A glutamate on a helix of the damage-inducible protein DinB from Sphingobacteriaceae lay beside a lysine, presenting opposite charges to the antibody Fv examined here. All structures and binding changes described are the predictions of a computational model, not observations.

Target sequence: MKAFFKEALVYNHDTNQQFARLLTENQGLERAHELFGHILSAHHIWNARLQAVTPQFAVWQNVSAGDYAVVDKENYGASISILDNVDLEAIIAYKTTKGDAFKNRVRDVLFHVINHSTYHRAQIASEFKRAGLGVPASDWIMYKRNLKG

Starting Fv: VH: EVQLQESGPSLVKPSQTLSLTCSVTGDSVKSGLWSWIRKFPGNKLEYMGYISFLGTKYYHPSLKSRISITRDTSKNQYYLQLNSVTTEDTATYYCARYPYDYWGQGTSVTVSS VL: DIVLTQSPATLSVTPGDSVSLSCRASQSVRHLLHWYQQKSHESPRLLIKYASIRVSGIPSRFSGSGSGTDFTLSINSVETEDFGMYFCQQDLGFTVTFGGGTKLEIK

Backbone model:
């Protein structure tokens, strides 16, 4: 199971780096930039929860486009480090920004990071299409097809 | 303009600790990912690790037991410490900012008796 | 780790020649492949990012192509200032890795 999550985190990192590049080239897509900042901020918050530390970003942090690649790289490195050191079946407790308390299995949190990022990247792709811009297919199976080169 | 400058000893004895400093101007070590990269004789480049704007550290697995990367945000510096060096650690050491558009000049370190 | 194999190890050319340098990855790195130039007594200089995007200030004679496992750096009409080492680097795998380099030298 850890090998699968490493592959999923690599996918997420690759895909986020591509979106960071595309968004840097298209700075007028305001909603797309808000969504990508949220992808990056939420990933950071989940990493902080898994490490039992205080998050340093708000849920809808305004992230400058110049920082997208750097923040994604930090999130990716932290998630790989977490994965190497956690029990996937362990339960973590956390509070939302509203103070509501929840418990989840580590494996479900890691899956949520991938799933949540994919959900919002689909919204970003819609913003590109609405603006008449191309965006490469970025869902999991398309990623797997493109690995052959 | 971002500038990085390595400093430290050019000669270290085997089994000792190599300590290097990267001084940064034109940017803050509280912003970005700050890496150490070395080039061996024969032009082989090896990525060693980084410290992030959050203070999170990543180390190459082959070095993880011996390496430490730290920073001092008040001096705008970050540091490499490599323990238990051998002659195989002889290299030119670079500091660099991710995504590696800015590099220091490099500092040559020889590990020898 | 993802191994990057560069070929040829040395390429001897006359100024004005057009050349291609190869980088092959042991597994797909998609577009997360970057090219650097390093001249004697200098630090590496980023030329091409994401396989094909030339960095601002890099002459248009440099271009990159490829994706997945096979990548090419092209120099159209080599100038005397272009001689030196060229490295590829990938950032898709957990561990950043570099190729062994290609030396571009005057014939």
């Amino acid at each position: 199971m850890k090998a699968f999550f490493k592959e999923a985190l690599v996918y997420n990192h690759d895909t986020n780096q591509q979106f960071a590049r595309l968004l840097t080239e298209n700075q007028g897509l305001e909603r797309a930039h808000e969504l990508f900042g949220h992808i990056l901020s939420a990933h950071h918050i989940w990493n902080a929860r898994l490490q039992a530390v205080t998050p340093q970003f708000a849920v809808w942090q305004n992230v400058s486009a110049g920082d997208y690649a750097v923040v994604d790289k930090e999130n990716y490195g932290a998630s790989i480090s977490i994965l190497d050191n956690v029990d996937l079946e362990a339960i973590i407790a956390y509070k939302t920004t509203k103070g509501d308390a929840f418990k989840n299995r580590v494996r479900d949190v890691l899956f949520h990071v991938i799933n949540h990022s994919t959900y919002h990247r689909a919204q970003i792709a819609s913003e590109f299409k609405r603006a008449g811009l191309g965006v490469p297919a970025s869902d999991w199976i398309m990623y797997k097809r493109n690995l052959k080169g | 303009e971002v500038q990085l400058q390595e400093s430290g000893p050019s000669l270290v004895k085997p089994s000792q600790t190599l300590s290097l400093t990267c001084s940064v101007t034109g940017d803050s070590v509280k912003s970005g990912l700050w890496s150490w990269i070395r080039k061996f004789p024969g032009n082989k480049l090896e990525y060693m690790g980084y410290i992030s704007f959050l203070g999170t550290k990543y180390y190459h697995p082959s070095l993880k037991s011996r390496i430490s990367i730290t920073r001092d945000t008040s001096k705008n510096q970050y540091y490499l410490q490599l323990n238990s060096v051998t002659t195989e650690d002889t290299a030119t050491y670079y500091c660099a900012r991710y995504p590696y558009d800015y590099w220091g000049q490099g500092t040559s370190v020889t590990v020898s008796s | 780790d993802i191994v990057l194999t560069q070929s040829p190890a040395t390429l001897s050319v006359t100024p004005g020649d057009s050349v291609s340098l190869s980088c092959r990855a042991s597994q797909s790195v998609r577009h997360l492949l970057h090219w650097y130039q390093q001249k004697s007594h200098e630090s590496p200089r980023l030329l091409i990012k994401y396989a094909s995007i030339r960095v601002s200030g890099i002459p248009s004679r440099f271009s990159g192509s490829g994706s997945g496992t096979d990548f090419t750096l092209s120099i159209n009409s080599v100038e005397t200032e272009d001689f030196g080492m060229y490295f590829c680097q990938q950032d898709l795998g957990f561990t950043v890795t570099f190729g062994g380099g290609t030396k571009l030298e005057i014939k």

Heavy- and light-chain residues carry the prefixes H: and L: and are numbered sequentially along each chain; target residues have no prefix. The glutamate, E74, initially met CDR-H2, while the lysine, K73, touched H:L33 and H:Y98 and paired with L:D91. The light chain also covered the helix running from V10 to R21. Each variant was compared with its parent, the best design up to that point.

## H:L54Y, H:Y98P and L:Y50H

For the variant H:L54Y, H:Y98P and L:Y50H, predicted affinity was far lower than the parent's. In the parent, H:L54 lay against H44, Q56 and E74, H:Y98 covered V70 and K73, and L:Y50 hydrogen-bonded to Q17 and touched R21. The variant could not be placed reliably, so the loss could not be traced to any one mutation.

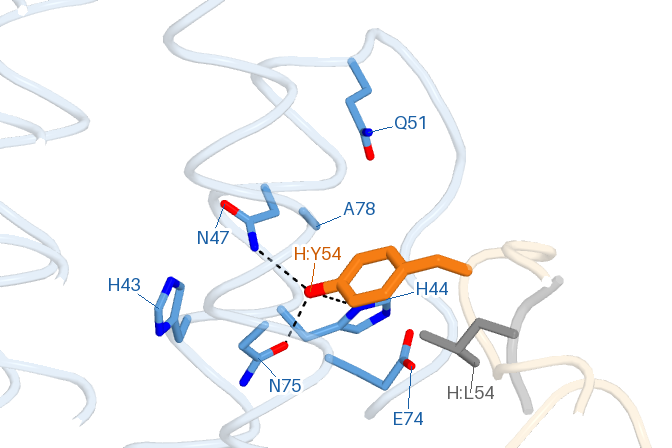
H:L54Y near H44, Q51 and E74, with the old side chain gray, the new one orange and target residues blue. Throughout, dashed lines are the polar contacts of just the one model drawn; the description keeps to bonds found in a majority of the models.

## H:T56R and H:Y98W

Once H:T56R and H:Y98W were made, the binder was predicted to grip more tightly, and it became the parent. In CDR-H2, arginine replaced the threonine's hydrogen bond to E74 with a salt bridge and a backbone bond, and reached G77 and A78. In CDR-H3, the larger tryptophan ring retained V70 and K73 and added A69. Charge pairing or broader nonpolar coverage could each have outweighed the few contacts lost elsewhere.

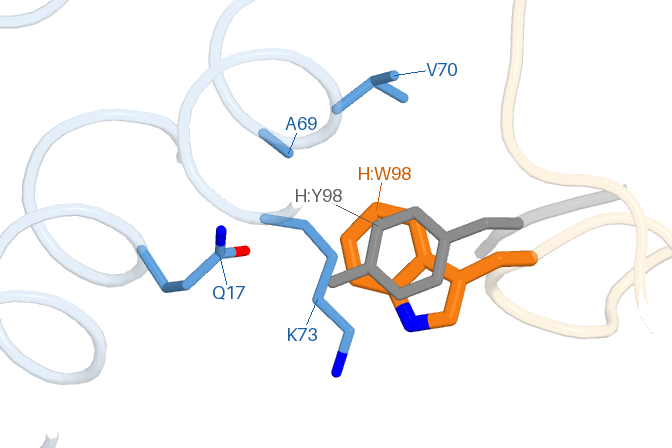
H:Y98W beside A69, V70 and K73.

## L:A51I and L:F94Q

L:A51I with L:F94Q gave what was likely, by prediction, a better binder, and both were retained. Position L:51 in CDR-L2 had no persistent target contact either way, and glutamine in CDR-L3 rested on I80 as phenylalanine had. Neither explained the gain directly, although L:S28 and L:R30 acquired hydrogen bonds to the backbone of L147 and N146, respectively.

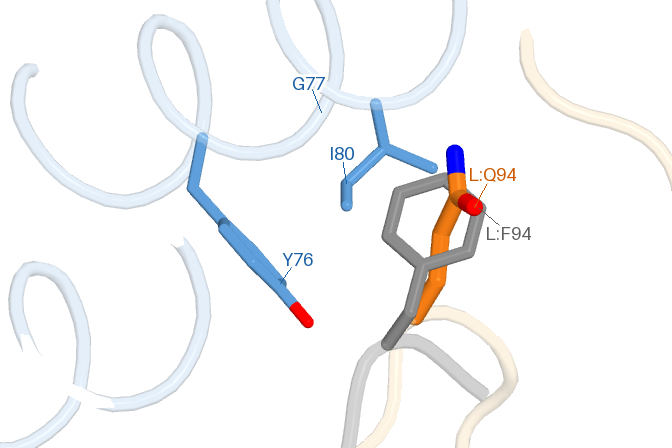
L:F94Q beside Y76, G77 and I80.

## H:R56K and L:V96Q

By the model's reckoning, the variant with H:R56K and L:V96Q bound about as well as the parent, which was kept. Lysine gave up the arginine's contacts with E74, G77 and A78 and bonded to Q51 instead. Glutamine in CDR-L3 grazed K73, where valine had made no steady contact. H:Y58 gained a hydrogen bond to E74, perhaps compensating for the missing salt bridge.

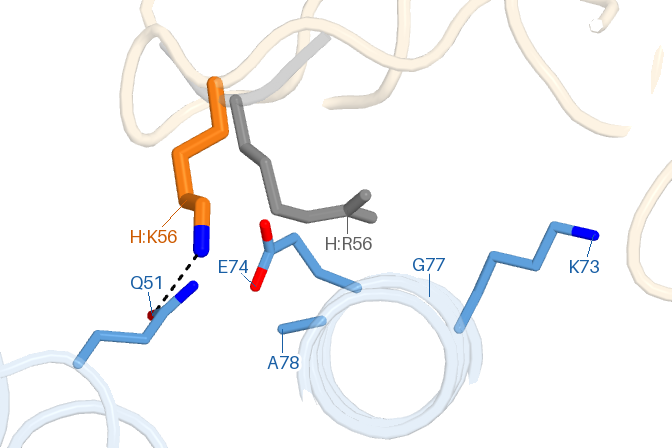
H:R56K among Q51, E74, G77 and A78.

## H:L54P and L:G93E

With H:L54P and L:G93E, computed affinity fell far below the parent's. Proline still touched E74 and bonded to Q56 through the backbone, while glutamate in CDR-L3 formed a salt bridge with K6 where glycine had merely brushed K73. However, the neighboring H:F53 lost V70, V71 and E74. Proline restricts the backbone and may have distorted CDR-H2.

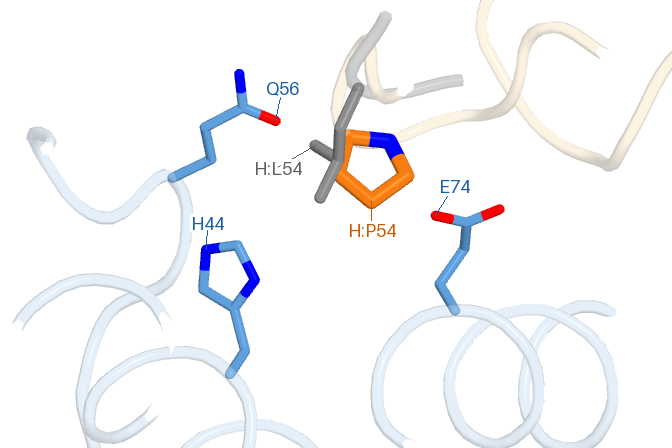
H:L54P beside H44, Q56 and E74.

## H:V29I, H:K57T and L:V96E

After H:V29I, H:K57T and L:V96E, the modelled grip was tighter, and this variant became the parent. Neither heavy-chain position held a steady target contact before or after. The new glutamate formed a salt bridge with K73 as L:D91 lost its own, and L:Q94 gained a bond to the G77 backbone. A longer, better-placed acid was a plausible explanation, though its effect was not isolated.

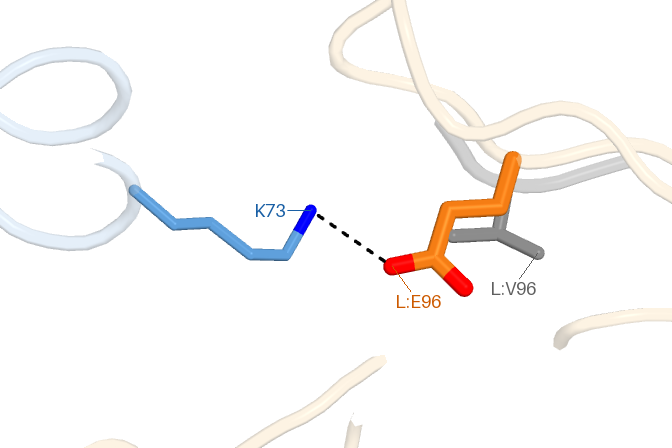
L:V96E facing K73.

## H:L33D and L:L92N

H:L33D together with L:L92N yielded a far poorer predicted binder, which was discarded. The leucines had covered V70 and K73 from CDR-H1, and V10 and D14 from CDR-L3. No dependable pose emerged for the variant. Short polar side chains presumably suited the valines poorly, even with K73 available to pair with an aspartate.

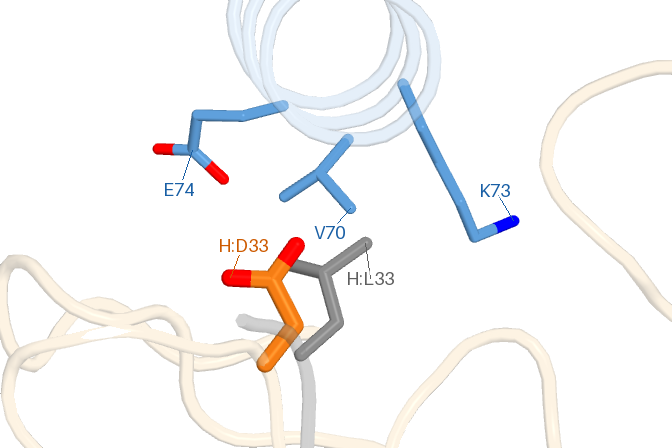
H:L33D near V70, K73 and E74, with the variant laid onto the parent's pose.

## H:L33Y and L:L32I

The model judged the variant with H:L33Y and L:L32I far weaker than the parent. Tyrosine retained V70 and K73 and added hydrogen bonds to E74 and the helix backbone, while isoleucine in CDR-L1 touched Q17 as leucine had. Apart from a lost bond between L:S28 and L147, the contacts offered little explanation. Additional hydrogen bonds evidently did not guarantee a better prediction.

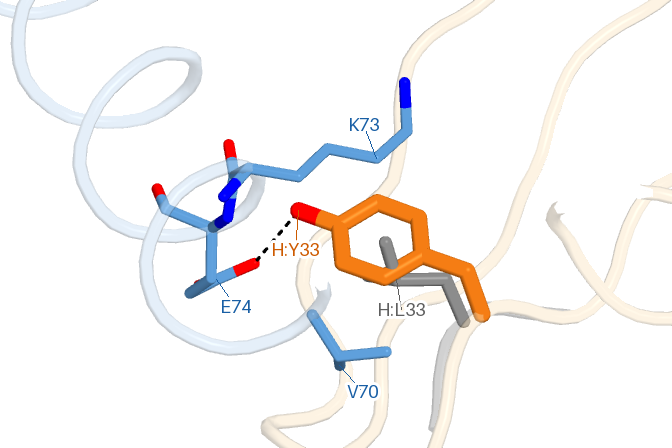
H:L33Y against V70, K73 and E74.

## H:S52A and L:I53F

For H:S52A with L:I53F, predicted affinity was far lower than the parent's. Alanine still touched E74 but lacked the hydroxyl that had bonded to it, and H:L54 lost contact with E74, as did L:S28 with L147. Phenylalanine in CDR-L2 lay on R21 like the isoleucine before it. Leaving a covered carboxylate short of a donor may have been costly, although the added ring could also have contributed.

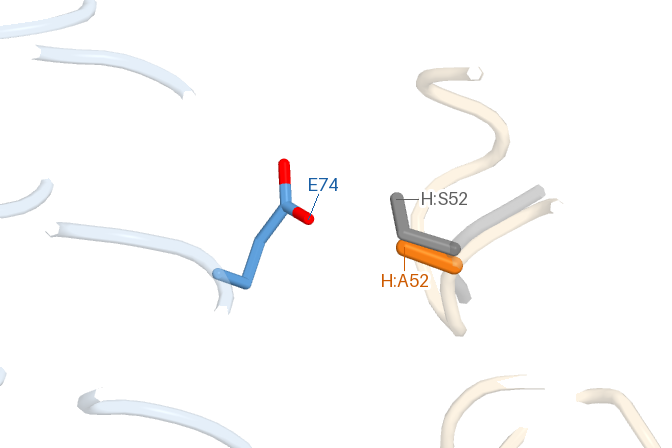
H:S52A beside E74.

## H:L54T and H:R56N

With H:L54T and H:R56N in place, the binder was expected to hold about as tightly as the parent, and was not adopted. Threonine preserved the leucine's contacts with Q56 and E74 and added a hydrogen bond to the latter. Asparagine also bonded to E74, but lost the salt bridge and the reach to G77 and A78. Neutral donors thus appeared adequate for this glutamate.

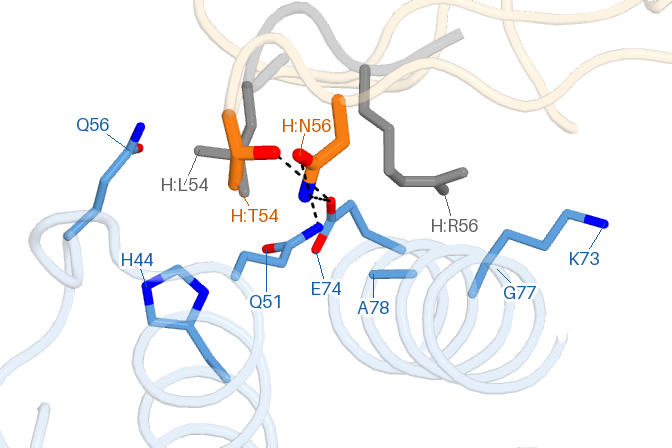
H:R56N and H:L54T around Q56, E74, G77 and A78.

## H:R56G and L:G93W

H:R56G with L:G93W was predicted to be on par with the parent, which again remained. Glycine scarcely reached E74, forfeiting the arginine's salt bridge and packing, while tryptophan settled on V10 where glycine had only skimmed Y76. H:L33 and H:S52 gained packing against E74. Either the new contacts offset the loss or the arginine had contributed little.

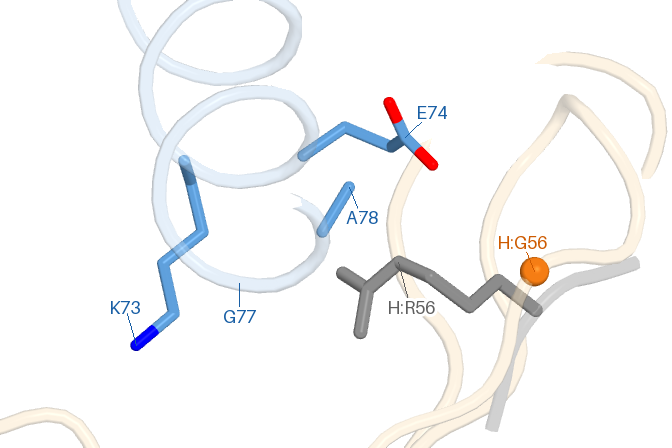
H:R56G near E74, G77 and A78.

## H:Y50V and H:L54P

In the model's estimate, H:Y50V with H:L54P made a far weaker binder than the parent. The tyrosine had lain at the edge of K73 and G77, and the leucine against Q56 and E74; the variant had no credible pose. Proline at H:54 had now accompanied a large loss with different partners, which cast suspicion on it without clearing the valine.

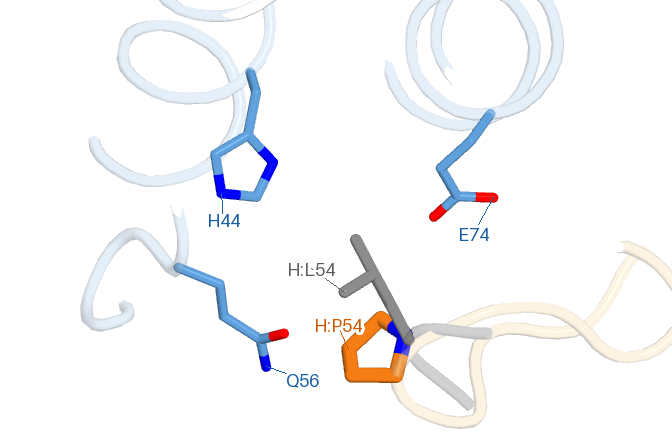
H:L54P near H44, Q56 and E74, with the variant superimposed on the parent's pose.

## H:S31R and L:R30G

The variant H:S31R and L:R30G had higher computed affinity and became the parent. In CDR-H1, arginine formed a salt bridge with D67, where serine had made no lasting contact. In CDR-L1, glycine surrendered a salt bridge with D14, packing on Y143 and a bond to N146. Meanwhile, L:H31 gained a backbone hydrogen bond to D14, L:L32 reached H13 and H:Y50 met K73. Removing the arginine may have let CDR-L1 sit closer.

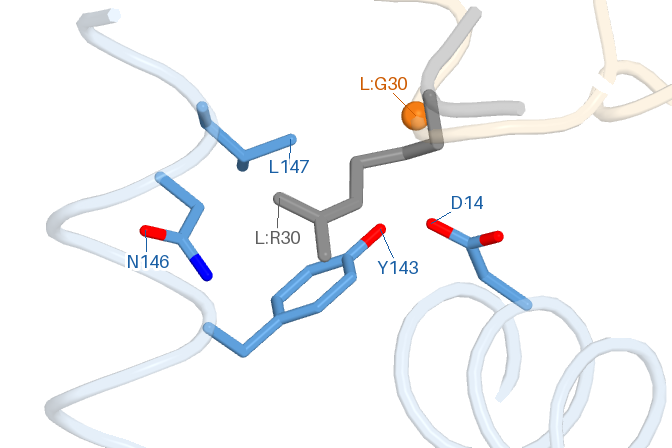
L:R30G near D14, Y143 and N146.

## H:R31S and H:R56T

Once H:R31S and H:R56T restored the starting residues, the predicted grip was looser than the parent's. The salt bridges with D67 and E74 both disappeared; threonine kept a hydrogen bond to E74, but H:S52 lost its own. Since other replacements of H:R56 had been tolerated, the D67 pairing or the serine's bond seemed the likelier source of the decline.

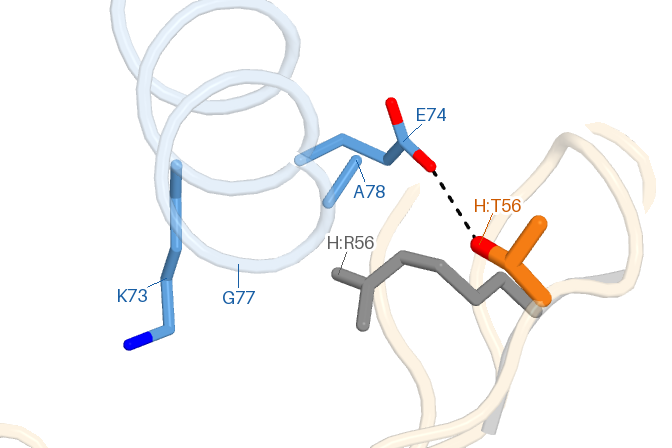
H:R56T beside E74, G77 and A78.

## H:L54R and L:H31Y

H:L54R with L:H31Y produced a far poorer binder in the prediction and was set aside. Arginine kept the leucine's contacts and added a hydrogen bond to H44 and a salt bridge with E74, while H:R56 lost its packing on E74. Tyrosine retained Q18 and the backbone bond to D14, but lost the histidine's side-chain bond and packing there. Crowded arginines, or poorer support for D14, could have been responsible.

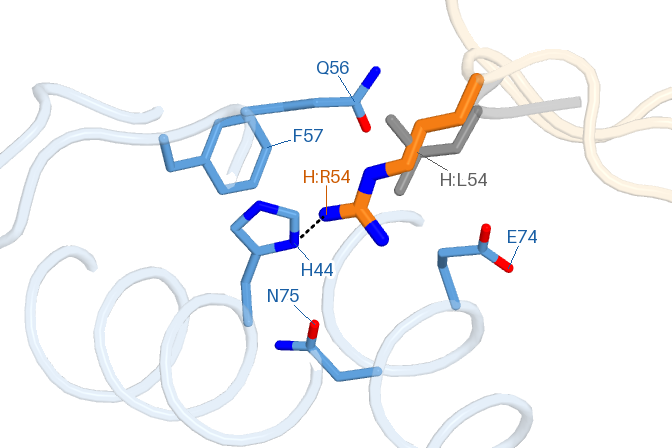
H:L54R among H44, Q56 and E74.

## H:F53Y and L:L32A

By the model's account, H:F53Y with L:L32A bound about as well as the parent, which was retained. Tyrosine lost F57 but still covered V70, V71 and E74. Alanine relinquished H13 and Q17 and only grazed D14. The ring's contact with the valines was apparently enough, and bulk at L:32 seemed dispensable.

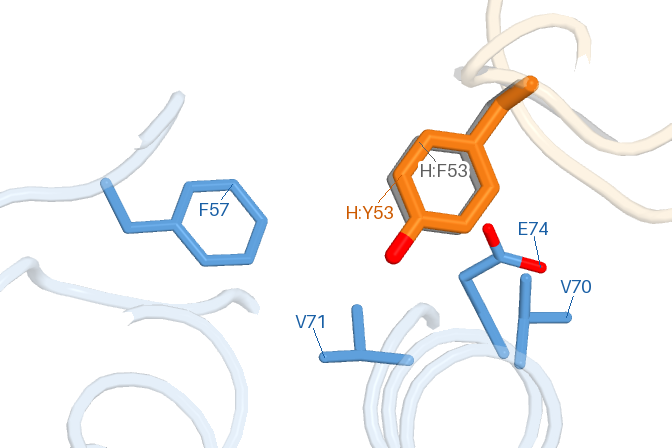
H:F53Y near F57, V70, V71 and E74.

## H:Y50W and H:F53D

For H:Y50W with H:F53D, predicted affinity was far lower than the parent's. Tryptophan rested on K73 as tyrosine had, but aspartate abandoned F57, V70 and V71 and hardly touched E74. Uncovering a hydrophobic patch while placing an acid near a glutamate was the more probable cause.

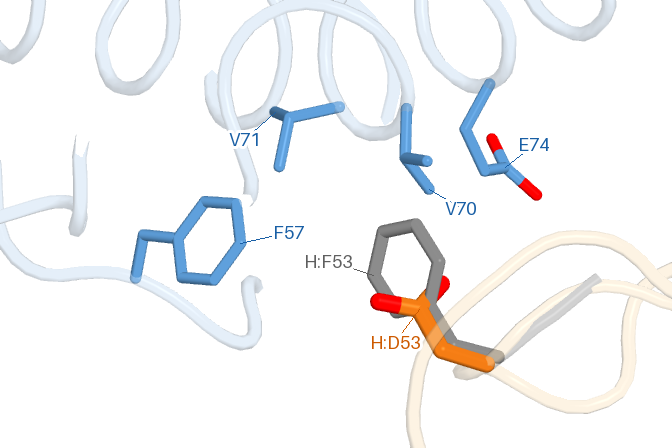
H:F53D near F57, V70, V71 and E74.

## The resulting design

The best design was the parent established by H:S31R and L:R30G. It also carried H:V29I, H:T56R, H:K57T, H:Y98W, L:A51I, L:F94Q and L:V96E. Its interface was modelled with confidence, and it was predicted to bind far better than the starting Fv.

Final Fv: VH: EVQLQESGPSLVKPSQTLSLTCSVTGDSIKRGLWSWIRKFPGNKLEYMGYISFLGRTYYHPSLKSRISITRDTSKNQYYLQLNSVTTEDTATYYCARWPYDYWGQGTSVTVSS VL: DIVLTQSPATLSVTPGDSVSLSCRASQSVGHLLHWYQQKSHESPRLLIKYISIRVSGIPSRFSGSGSGTDFTLSINSVETEDFGMYFCQQDLGQTETFGGGTKLEIK

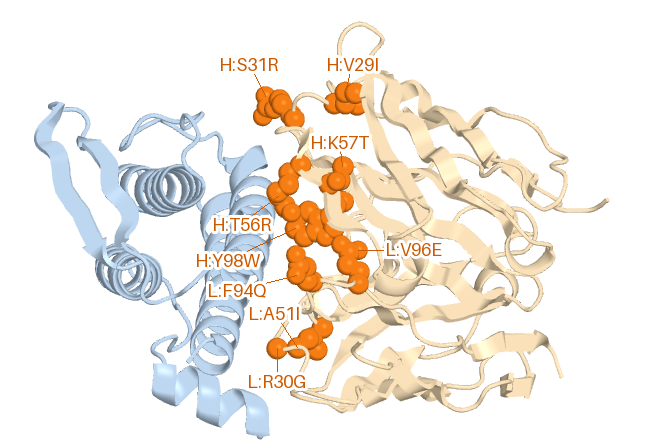
The final complex, with the target pale blue, the binder pale orange and side chains that differ from the start as orange spheres.

## What the site favored

Because mutations were made in combination, these preferences remained inferences. The predictions favored nonpolar coverage of the patch around V70: an aromatic ring at H:53, leucine at H:33 and tryptophan at H:98. Around it they favored complementary polar groups, namely arginine at H:31 for D67, glutamate at L:96 for K73 and the H:52 hydroxyl for E74. Leucine or threonine served at H:54, and H:56 accepted several residues besides arginine. Across the other helix, the best design used L:H31 at D14, L:L92 at V10 and L:Y50 at Q17 and R21, with glycine at L:30.

The predictions disfavored variants with aspartate at H:33 or H:53, tyrosine at H:33, alanine at H:52, or proline, tyrosine or arginine at H:54. Added salt bridges and hydrogen bonds were favored only in some settings, and were best accompanied by intact packing on the valines and an undisturbed CDR-H2.